A nanobody against a bacterial deazaflavin-dependent oxidoreductase

A phenylalanine on a strand, with a valine and several arginines nearby, marks this site on the target, a bacterial deazaflavin-dependent oxidoreductase of the nitroreductase family. All structures and binding effects described here are computed rather than measured.

Target sequence: MPRRSVPRRLLALGLRAPVVLFDLGAGRLLGHRFLLLTHRGRRTGFVRRTVLEVLRWDPDRREAVVLAGFGPDSDWLRNIERAPALEVQVGRDRFVPAHRVLGPAEAAASLAGYEQRNRAIAPIVRAILSRLAGFRYDGSSAGRARLLTELPVVAFWPARQEPA

Starting nanobody: QVQLQESGGGLVQPGGSLRLSCIASGRISSIDNMGWFRQVPGKERTFVSGILLSISLTYYVNSVKGRFTISRDRAKNTVYLQMNSLKPEDTAVYYCAAGDEDTGALYWGQGTQVTVSS

Modelled complex:
């Protein structure tokens, strides 16, 4: 796959709120639109933290779904494939996560739901998804299916159930 | 640009304790992690313990959990490794390491020998 050069600060789905906002407790003001993933560098073993945009939040299961905007070679995805992530912080929720890569149908539903909730800025969302995908994404079911062959969708949820 | 100086190694009996220290100096404002690695002759350097400085989050390789404790003294720019219940397999040269958030560079100390033997 050709390497895509995309400014990180301009990506809506890959937009990274400064980690400082989460450290100051302001992450809760972002609601469930962004999460902070704490993970181990696969080469060094040192802890890294990455802000990810949430495609879908399920409050009953405490499950957050994100898009790997740089594809399967995204550093954070490769890191958690080597060793489980240490923590997810989303809204007021903090937990040690389990993760799974979504299958095609669930991934498509998650992205479609995200696009519907953000329909007011649909041209911007499609432009960003087109850059991530490397082709013109039109928001159609076929286009979404094609995009998701390139960009994994990952769910995080608490590895342990906590008492209510 | 970043200098790391270890101390505190030595010879100890199995079950004994040692405390390693690492003083960081130089351009340390972009250092986001400090930690310890160890190396047995003929093998590659392996991770032991680290601390994410911004929130003092500590983390360990499984083989040392419960026995080793990493901590820091912010005023002295010093990171410590308290090593309790030492075993012969803990014998190695221990290196302090620092990760630079801005460049991704790793900085290393000179190493200090830890020997656990009867």
């Amino acid at each position: 796959m050709p390497r895509r050069s995309v400014p990180r600060r301009l990506l809506a789905l890959g937009l990274r709120a400064p980690v400082v906002l989460f450290d100051l407790g302001a992450g809760r003001l972002l609601g469930h639109r962004f999460l902070l993933l704490t993970h181990r560098g696969r080469r060094t073993g040192f802890v890294r933290r990455t802000v990810l945009e949430v495609l879908r939040w399920d409050p009953d299961r405490r499950e957050a779904v994100v898009l790997a905007g740089f594809g399967p070679d995204s550093d954070w995805l490769r890191n958690i494939e080597r060793a489980p992530a240490l923590e997810v912080q989303v809204g007021r929720d903090r937990f040690v996560p389990a993760h799974r890569v979504l299958g095609p149908a669930e991934a498509a539903a998650s992205l479609a739901g995200y696009e519907q909730r953000n329909r007011a800025i649909a041209p911007i969302v499609r432009a960003i998804l087109s850059r991530l995908a490397g082709f013109r994404y039109d928001g159609s079911s076929a286009g979404r299916a094609r995009l998701l062959t390139e960009l994994p969708v990952v769910a995080f949820w608490p590895a342990r159930q906590e008492p209510a | 640009q970043v200098q790391l100086q270890e101390s505190g190694g030595g010879l100890v009996q199995p079950g004994g304790s040692l405390r390693l220290s690492c003083i960081a100096s130089g351009r340390i404002s972009s250092i986001d992690n400090m930690g310890w690695f160890r190396q047995v002759p003929g093998k590659e350097r392996t991770f032991v313990s680290g601390i994410l400085l911004s929130i003092s989050l500590t983390y360990y390789v499984n083989s040392v959990k419960g026995r080793f404790t990493i901590s820091r003294d912010r005023a002295k720019n010093t990171v410590y490794l308290q090593m309790n219940s030492l075993k012969p397999e803990d014998t190695a040269v221990y290196y302090c390491a620092a990760g630079d958030e801005d460049t991704g560079a790793l900085y290393w100390g000179q190493g200090t020998q830890v020997t656990v033997s009867s």

Numbering is sequential along each chain, not by an antibody scheme. At the start, binder Asn33 in CDR1, framework Phe37 and Phe47, Tyr59 in CDR2 and Leu106 in CDR3 gather around target Phe46. Asn33 and Tyr59 also hydrogen-bond to the backbone of target Val47, while binder Leu52 and Ser54 meet target Arg49.

The mutant N33Q/G99E is predicted to enhance affinity and becomes the current lead. Binder Gln33 keeps the backbone hydrogen bond and, being longer, rests against target Val47 as well as Phe46. In CDR3, Gly99 only grazes Phe46, whereas Glu99 lies against the ring and forms a salt bridge with target Arg48. Binder Ala97 gains contact with Phe46 as Phe47 loses it. Either mutation could account for the gain.

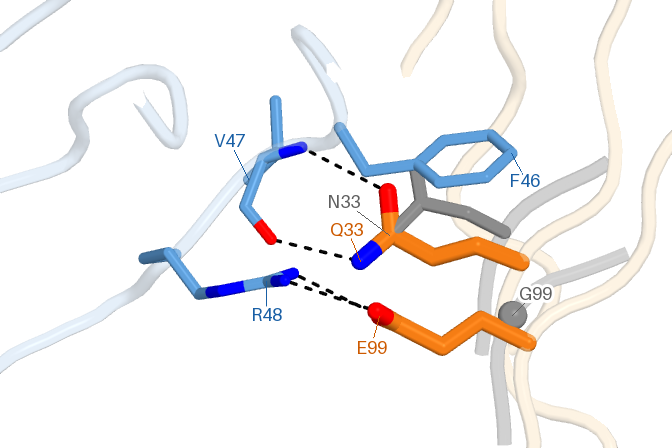
N33Q and G99E beside target Phe46, Val47 and Arg48, with old side chains gray, new ones orange and target residues blue. Dashes in these pictures mark polar contacts in a single prediction; the description keeps to bonds found in a majority of the models.

With M34I/D102E, the modelled complex is tighter than the current lead's, and both mutations are carried forward. Binder residue 34 in CDR1 only brushes target Phe46 before and after. In CDR3, Asp102 has a marginal contact with target Arg16, and Glu102 has no lasting partner. The contacts do not explain this gain.

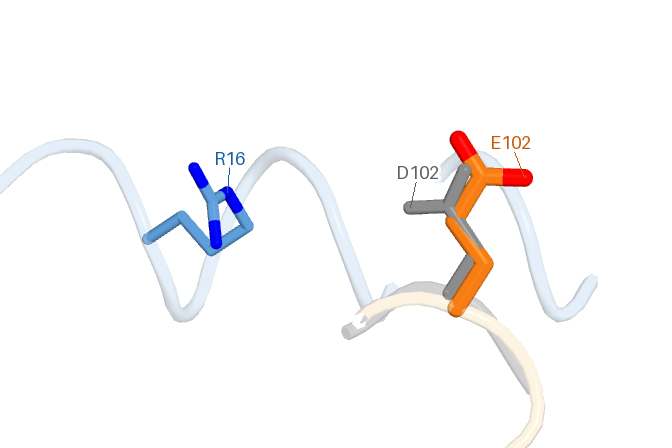
D102E with target Arg16.

For I55V/Y59F, the prediction is a probable large loss of affinity. In CDR2, the shorter Val55 gives up the contact of Ile55 with target Asp23. Binder Tyr59 lies against target Arg40, Phe46, Val47 and Leu86, but Phe59 meets just Thr38 and Val47 in a shifted pose, without the backbone hydrogen bond. The missing hydroxyl is a plausible cause, though Val55 may contribute.

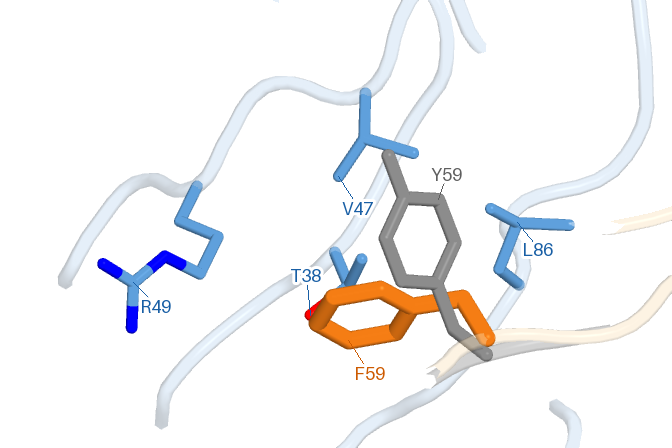
Y59F with target Thr38, Val47, Arg49 and Leu86, the old binder laid onto the new pose.

The mutant E99Y/E102D is computed to roughly preserve affinity and is not adopted. Binder Tyr99 still leans on target Phe46 but loses the salt bridge to Arg48, while residue 102 stays clear of the target. The bridge may be dispensable, or aromatic packing may make up for it.

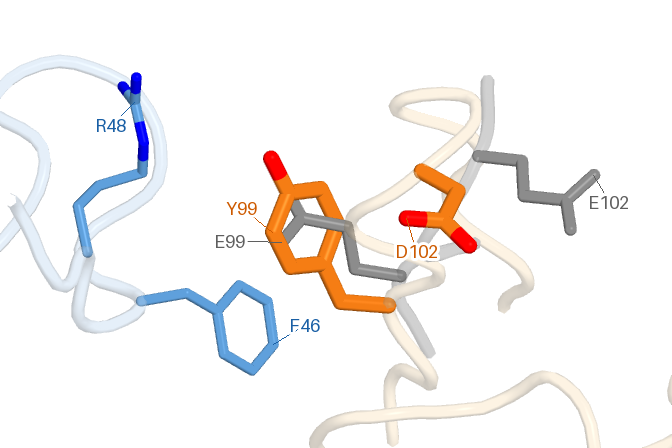
E99Y and E102D with target Phe46 and Arg48.

The L52Q/E99D/E101A/E102W mutant is expected to bind far less tightly than the current lead. It cannot be placed reliably on the target, so only the old contacts offer clues. Gln52 puts a polar group where binder Leu52 rests on target Arg49, Asp99 shortens the reach toward target Arg48, and Ala101 cannot keep the salt bridge between binder Glu101 and target Arg16. Trp102 adds bulk to the same loop.

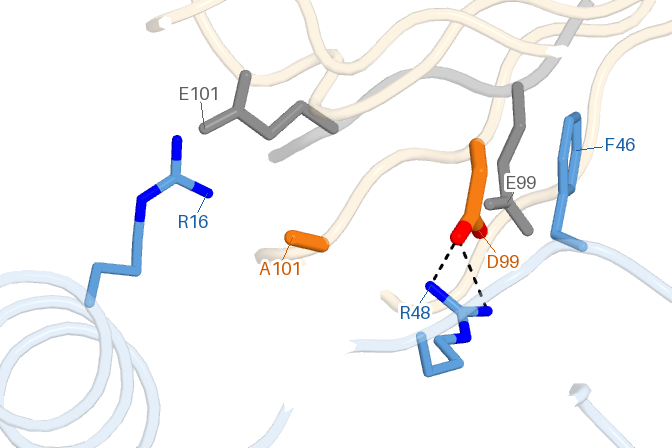
E99D and E101A with target Arg16, Phe46 and Arg48.

The computed reading of S54Q/Y59T is a steep fall in affinity, with no dependable pose. Binder Ser54 only skims target Arg49 in the current lead, so suspicion falls more on Thr59, which is probably too short to span the surface tyrosine covers.

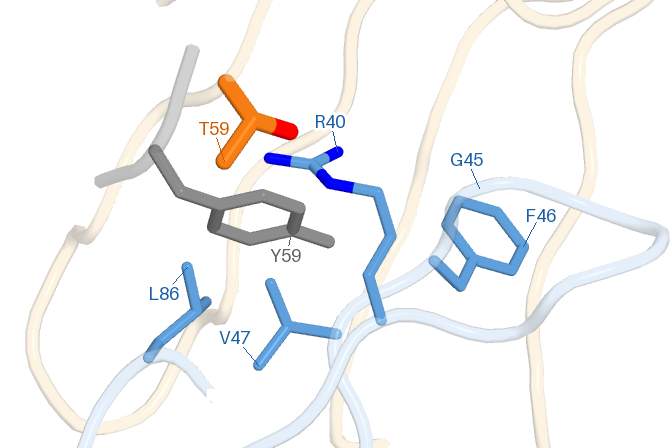
Y59T with target Arg40, Gly45, Phe46, Val47 and Leu86.

The mutant I34R/Y59R is predicted to lower affinity sharply, and its placement is uncertain. Binder Arg59 would bring positive charge near target Arg40. Residue 34 usually points into a nanobody's core, where arginine could disturb the fold.

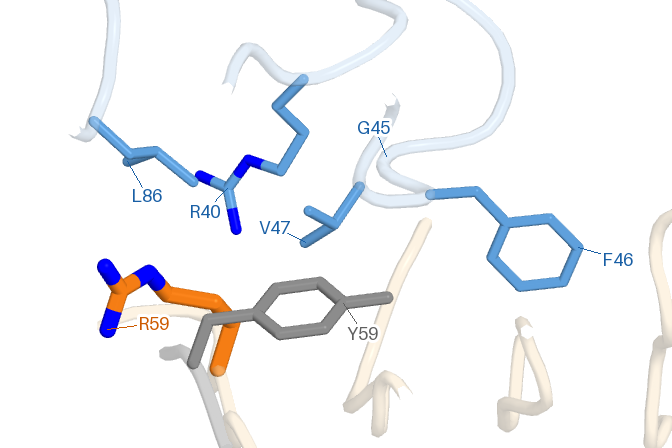
Y59R with target Arg40, Gly45, Phe46, Val47 and Leu86.

With E99D/L106F, the modelled complex is much weaker than the current lead's and has no trustworthy geometry. Both original CDR3 residues lie against target Phe46. Aspartate keeps the charge but may not reach target Arg48, and a rigid ring at binder position 106 may crowd Phe46.

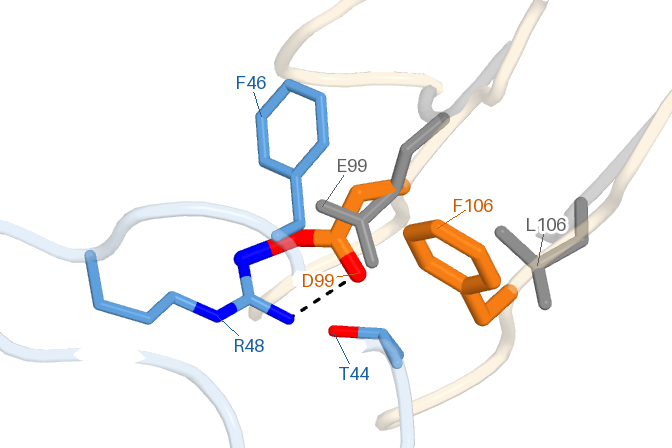
E99D and L106F with target Thr44, Phe46 and Arg48.

For Y59L/L106F, a large loss of affinity is the likely result by computation, again without a reliable pose. Binder Leu59 is hydrophobic but has neither tyrosine's ring nor a hydroxyl to offer target Val47. Phe106 again replaces a leucine beside target Phe46, so the two effects cannot be separated.

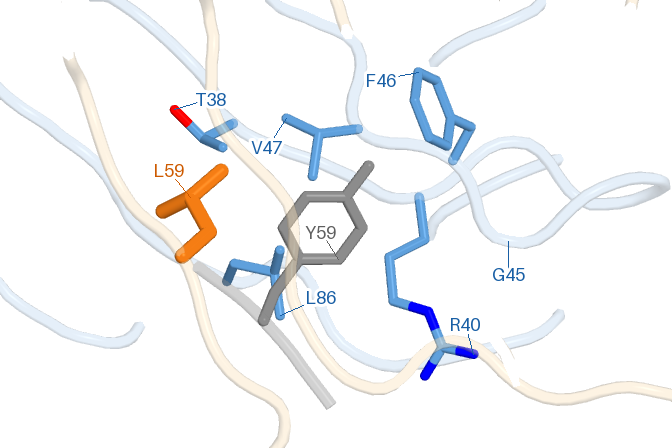
Y59L with target Thr38, Arg40, Gly45, Phe46, Val47 and Leu86.

The mutant I34L/G35A/Y59L/T103S is computed to be strongly affinity-lowering, and its binding mode is unresolved. In the current lead, binder Ile34 and Gly35 scarcely reach target Phe46, and Thr103 in CDR3 has no stable contact. Losing Tyr59 is the simplest explanation, although the CDR1 mutations could also alter local packing.

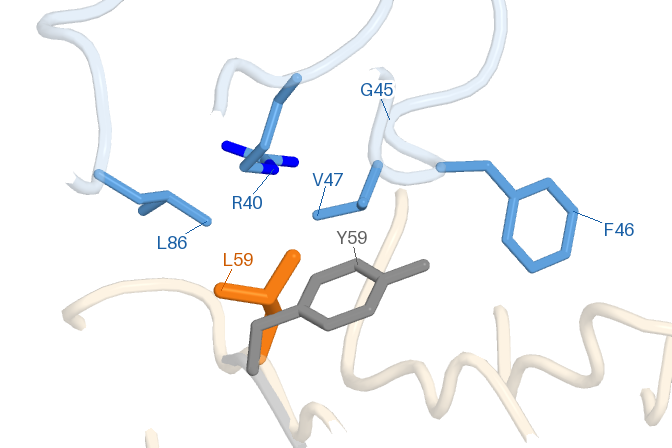
Y59L laid onto the earlier design's pose, with target Arg40, Gly45, Phe46, Val47 and Leu86.

The I34L/S54D mutant is predicted to bind much less tightly than the current lead. Binder Asp54 turns a glancing contact with target Arg49 into a salt bridge, and the backbone of binder Tyr60 gains a hydrogen bond to target Arg40. Leu34 remains marginal, while binder Ile55 leaves target Asp23. These contacts do not readily explain so large a loss, and they show that a new salt bridge does not guarantee a better design.

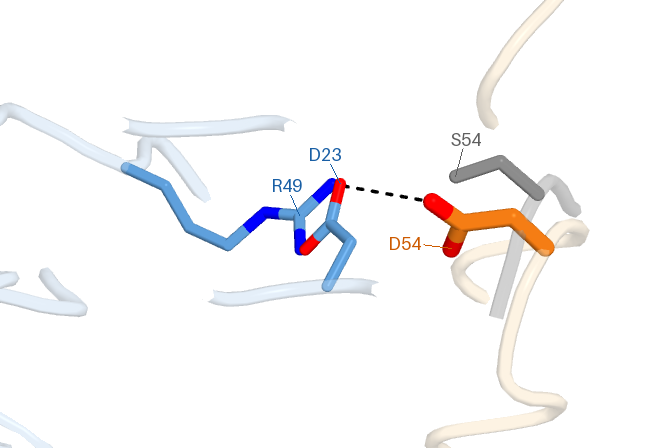
S54D with target Asp23 and Arg49.

For I34M/S56N/D100L/E101K, the prediction is probably no real difference, and the current lead stands. Binder Met34 brushes target Phe46 as isoleucine does, and residues 56 in CDR2 and 100 in CDR3 remain off the interface. Lys101 forfeits the salt bridge with target Arg16, which suggests that this pair contributes little, unless the other mutations compensate.

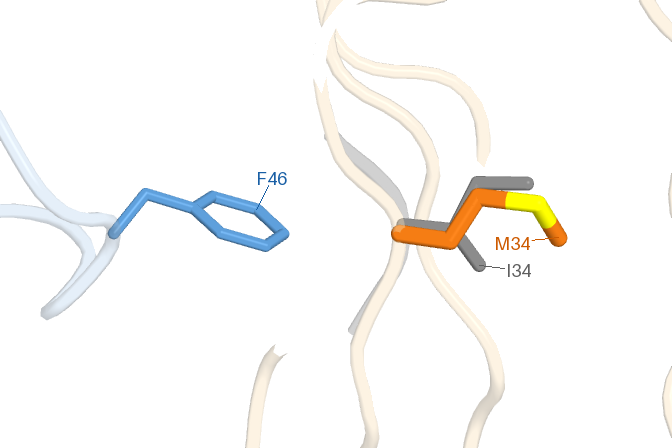
I34M with target Phe46.

The mutant S56G/D100L/G104R/L106I is predicted to enhance affinity and becomes the current lead. Binder Ile106 keeps leucine's contact with target Phe46, while Gly56 and Leu100 make no lasting contact. Arg104 replaces an unengaged CDR3 glycine and sits near target Arg48, a pairing of like charges that would normally repel. Elsewhere, binder Leu52 gains target Val47 and binder Phe37 leaves target Thr44. A better fit along the strand may outweigh the repulsion, but no single mutation can be credited.

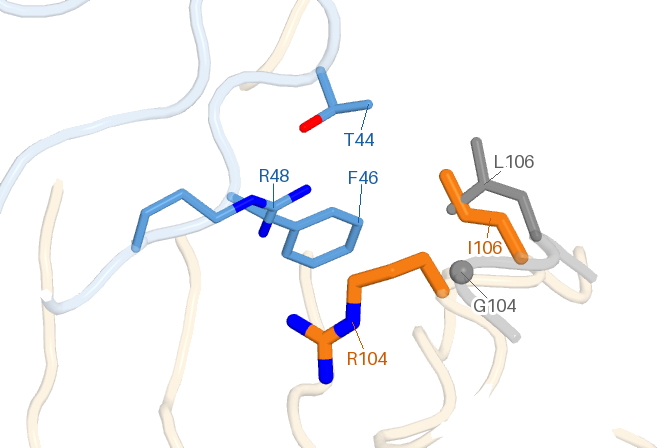
L106I and G104R with target Thr44, Phe46 and Arg48.

With L52I/S54I/Y59N/I106A, the modelled complex is less tight than the current lead's. The pose moves, taking binder Ile52 from target Val47 and Arg49 to Arg16, and Ile54 to target Leu13. The small Ala106 meets target Thr44 instead of Phe46. Binder Asn59 loses tyrosine's broad packing but hydrogen-bonds to target Arg49 and still to the Val47 backbone, which may soften the loss.

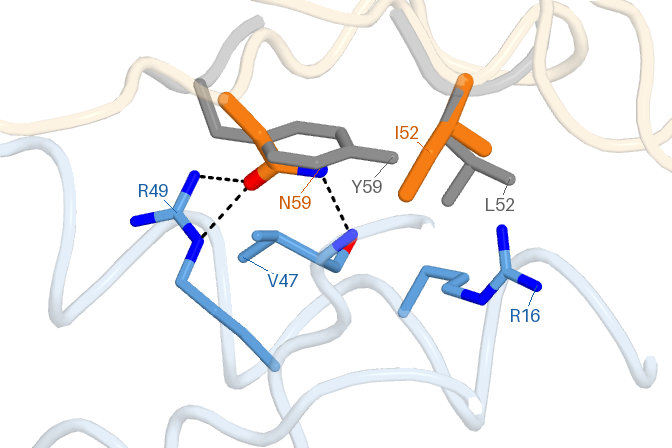
Y59N and L52I with target Arg16, Val47 and Arg49, the old binder laid onto the new pose.

The computed reading of L52M/L57P is a probable large drop in affinity. Binder Met52 only skims target Arg49, where leucine lies against both it and Val47. Residue 57 trades faint contacts with target Thr38 and Val47 for faint ones with Asp23 and Arg49. Binder Tyr59, though unchanged, loses target Phe46 and its hydrogen bond to Val47, perhaps because proline distorts the CDR2 backbone that positions it.

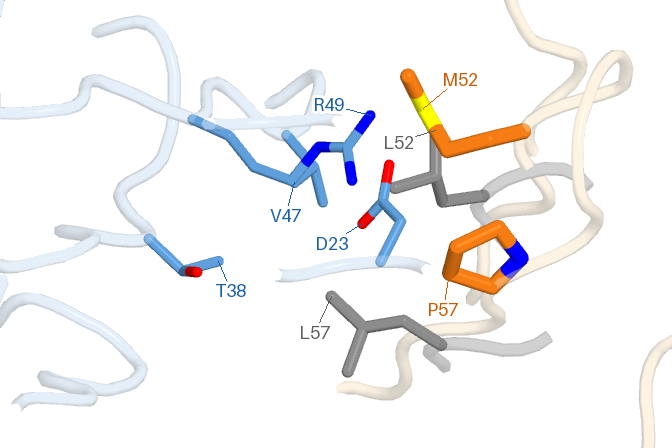
L52M and L57P with target Asp23, Thr38, Val47 and Arg49.

The mutant G35I/Y59I is predicted to lower affinity greatly. Binder Ile35 presses on target Phe46, which glycine hardly reaches. Ile59 retains target Val47 and Leu86 but loses Arg40, Phe46 and the backbone hydrogen bond. The added CDR1 bulk apparently cannot compensate, and may itself be unwelcome.

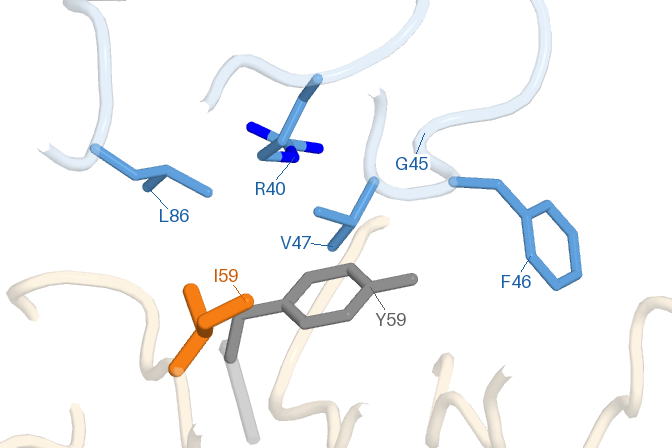
Y59I with target Arg40, Gly45, Phe46, Val47 and Leu86.

The I28T/S30I mutant is expected to bind about as tightly as the current lead and is not kept. Neither CDR1 position engages the target before or after, which fits the neutral result, although binder Phe37 regains target Thr44.

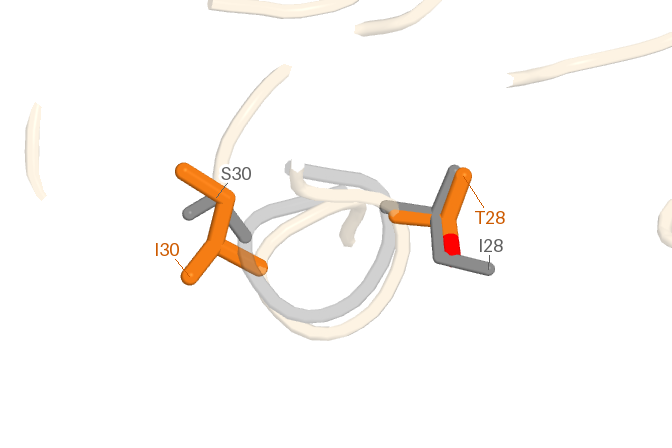
I28T and S30I, with no target residue near enough to draw.

The best design overall carries N33Q, M34I, S56G, G99E, D100L, D102E, G104R and L106I. It is predicted to bind far better than the starting nanobody, with moderate confidence in the modelled interface.

Final nanobody: QVQLQESGGGLVQPGGSLRLSCIASGRISSIDQIGWFRQVPGKERTFVSGILLSIGLTYYVNSVKGRFTISRDRAKNTVYLQMNSLKPEDTAVYYCAAELEETRAIYWGQGTQVTVSS

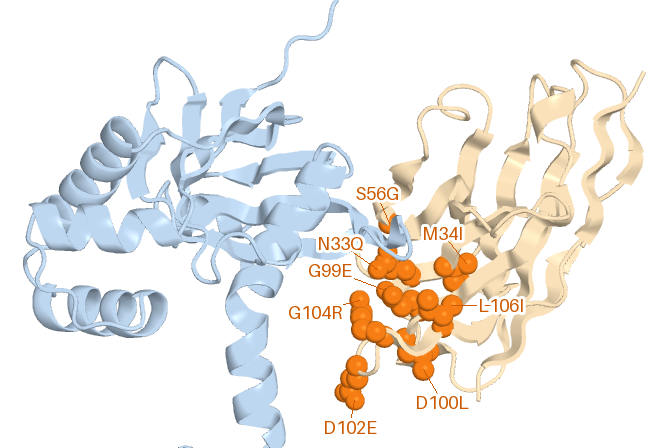
The final complex, target pale blue and binder pale orange, with side chains that differ from the start as orange spheres.

The predictions favor a binder that surrounds target Phe46 and hydrogen-bonds to the backbone of Val47. Binder Tyr59 and Gln33 take part in both, while Phe37 and an aliphatic residue at 106, isoleucine in the best design, add nonpolar contact with the ring. Binder position 99 suits a side chain long enough to lie on Phe46, either glutamate, which also pairs with target Arg48, or tyrosine. Binder Leu52 covers target Val47 and Arg49, Ile55 meets target Asp23, and framework Phe47 rests on target Arg40 and Gly45. Binder positions 28, 30, 56 and 100 appear tolerant.

The predictions disfavor every mutant that replaces Tyr59, as well as those carrying Asp99, Phe106, Pro57, Leu34 or a substitute for Leu52 or Gly35, although none of these changes is tested alone. They favor preserving the close packing and backbone hydrogen bonds at target Phe46 and Val47 over adding salt bridges at the edge of the site.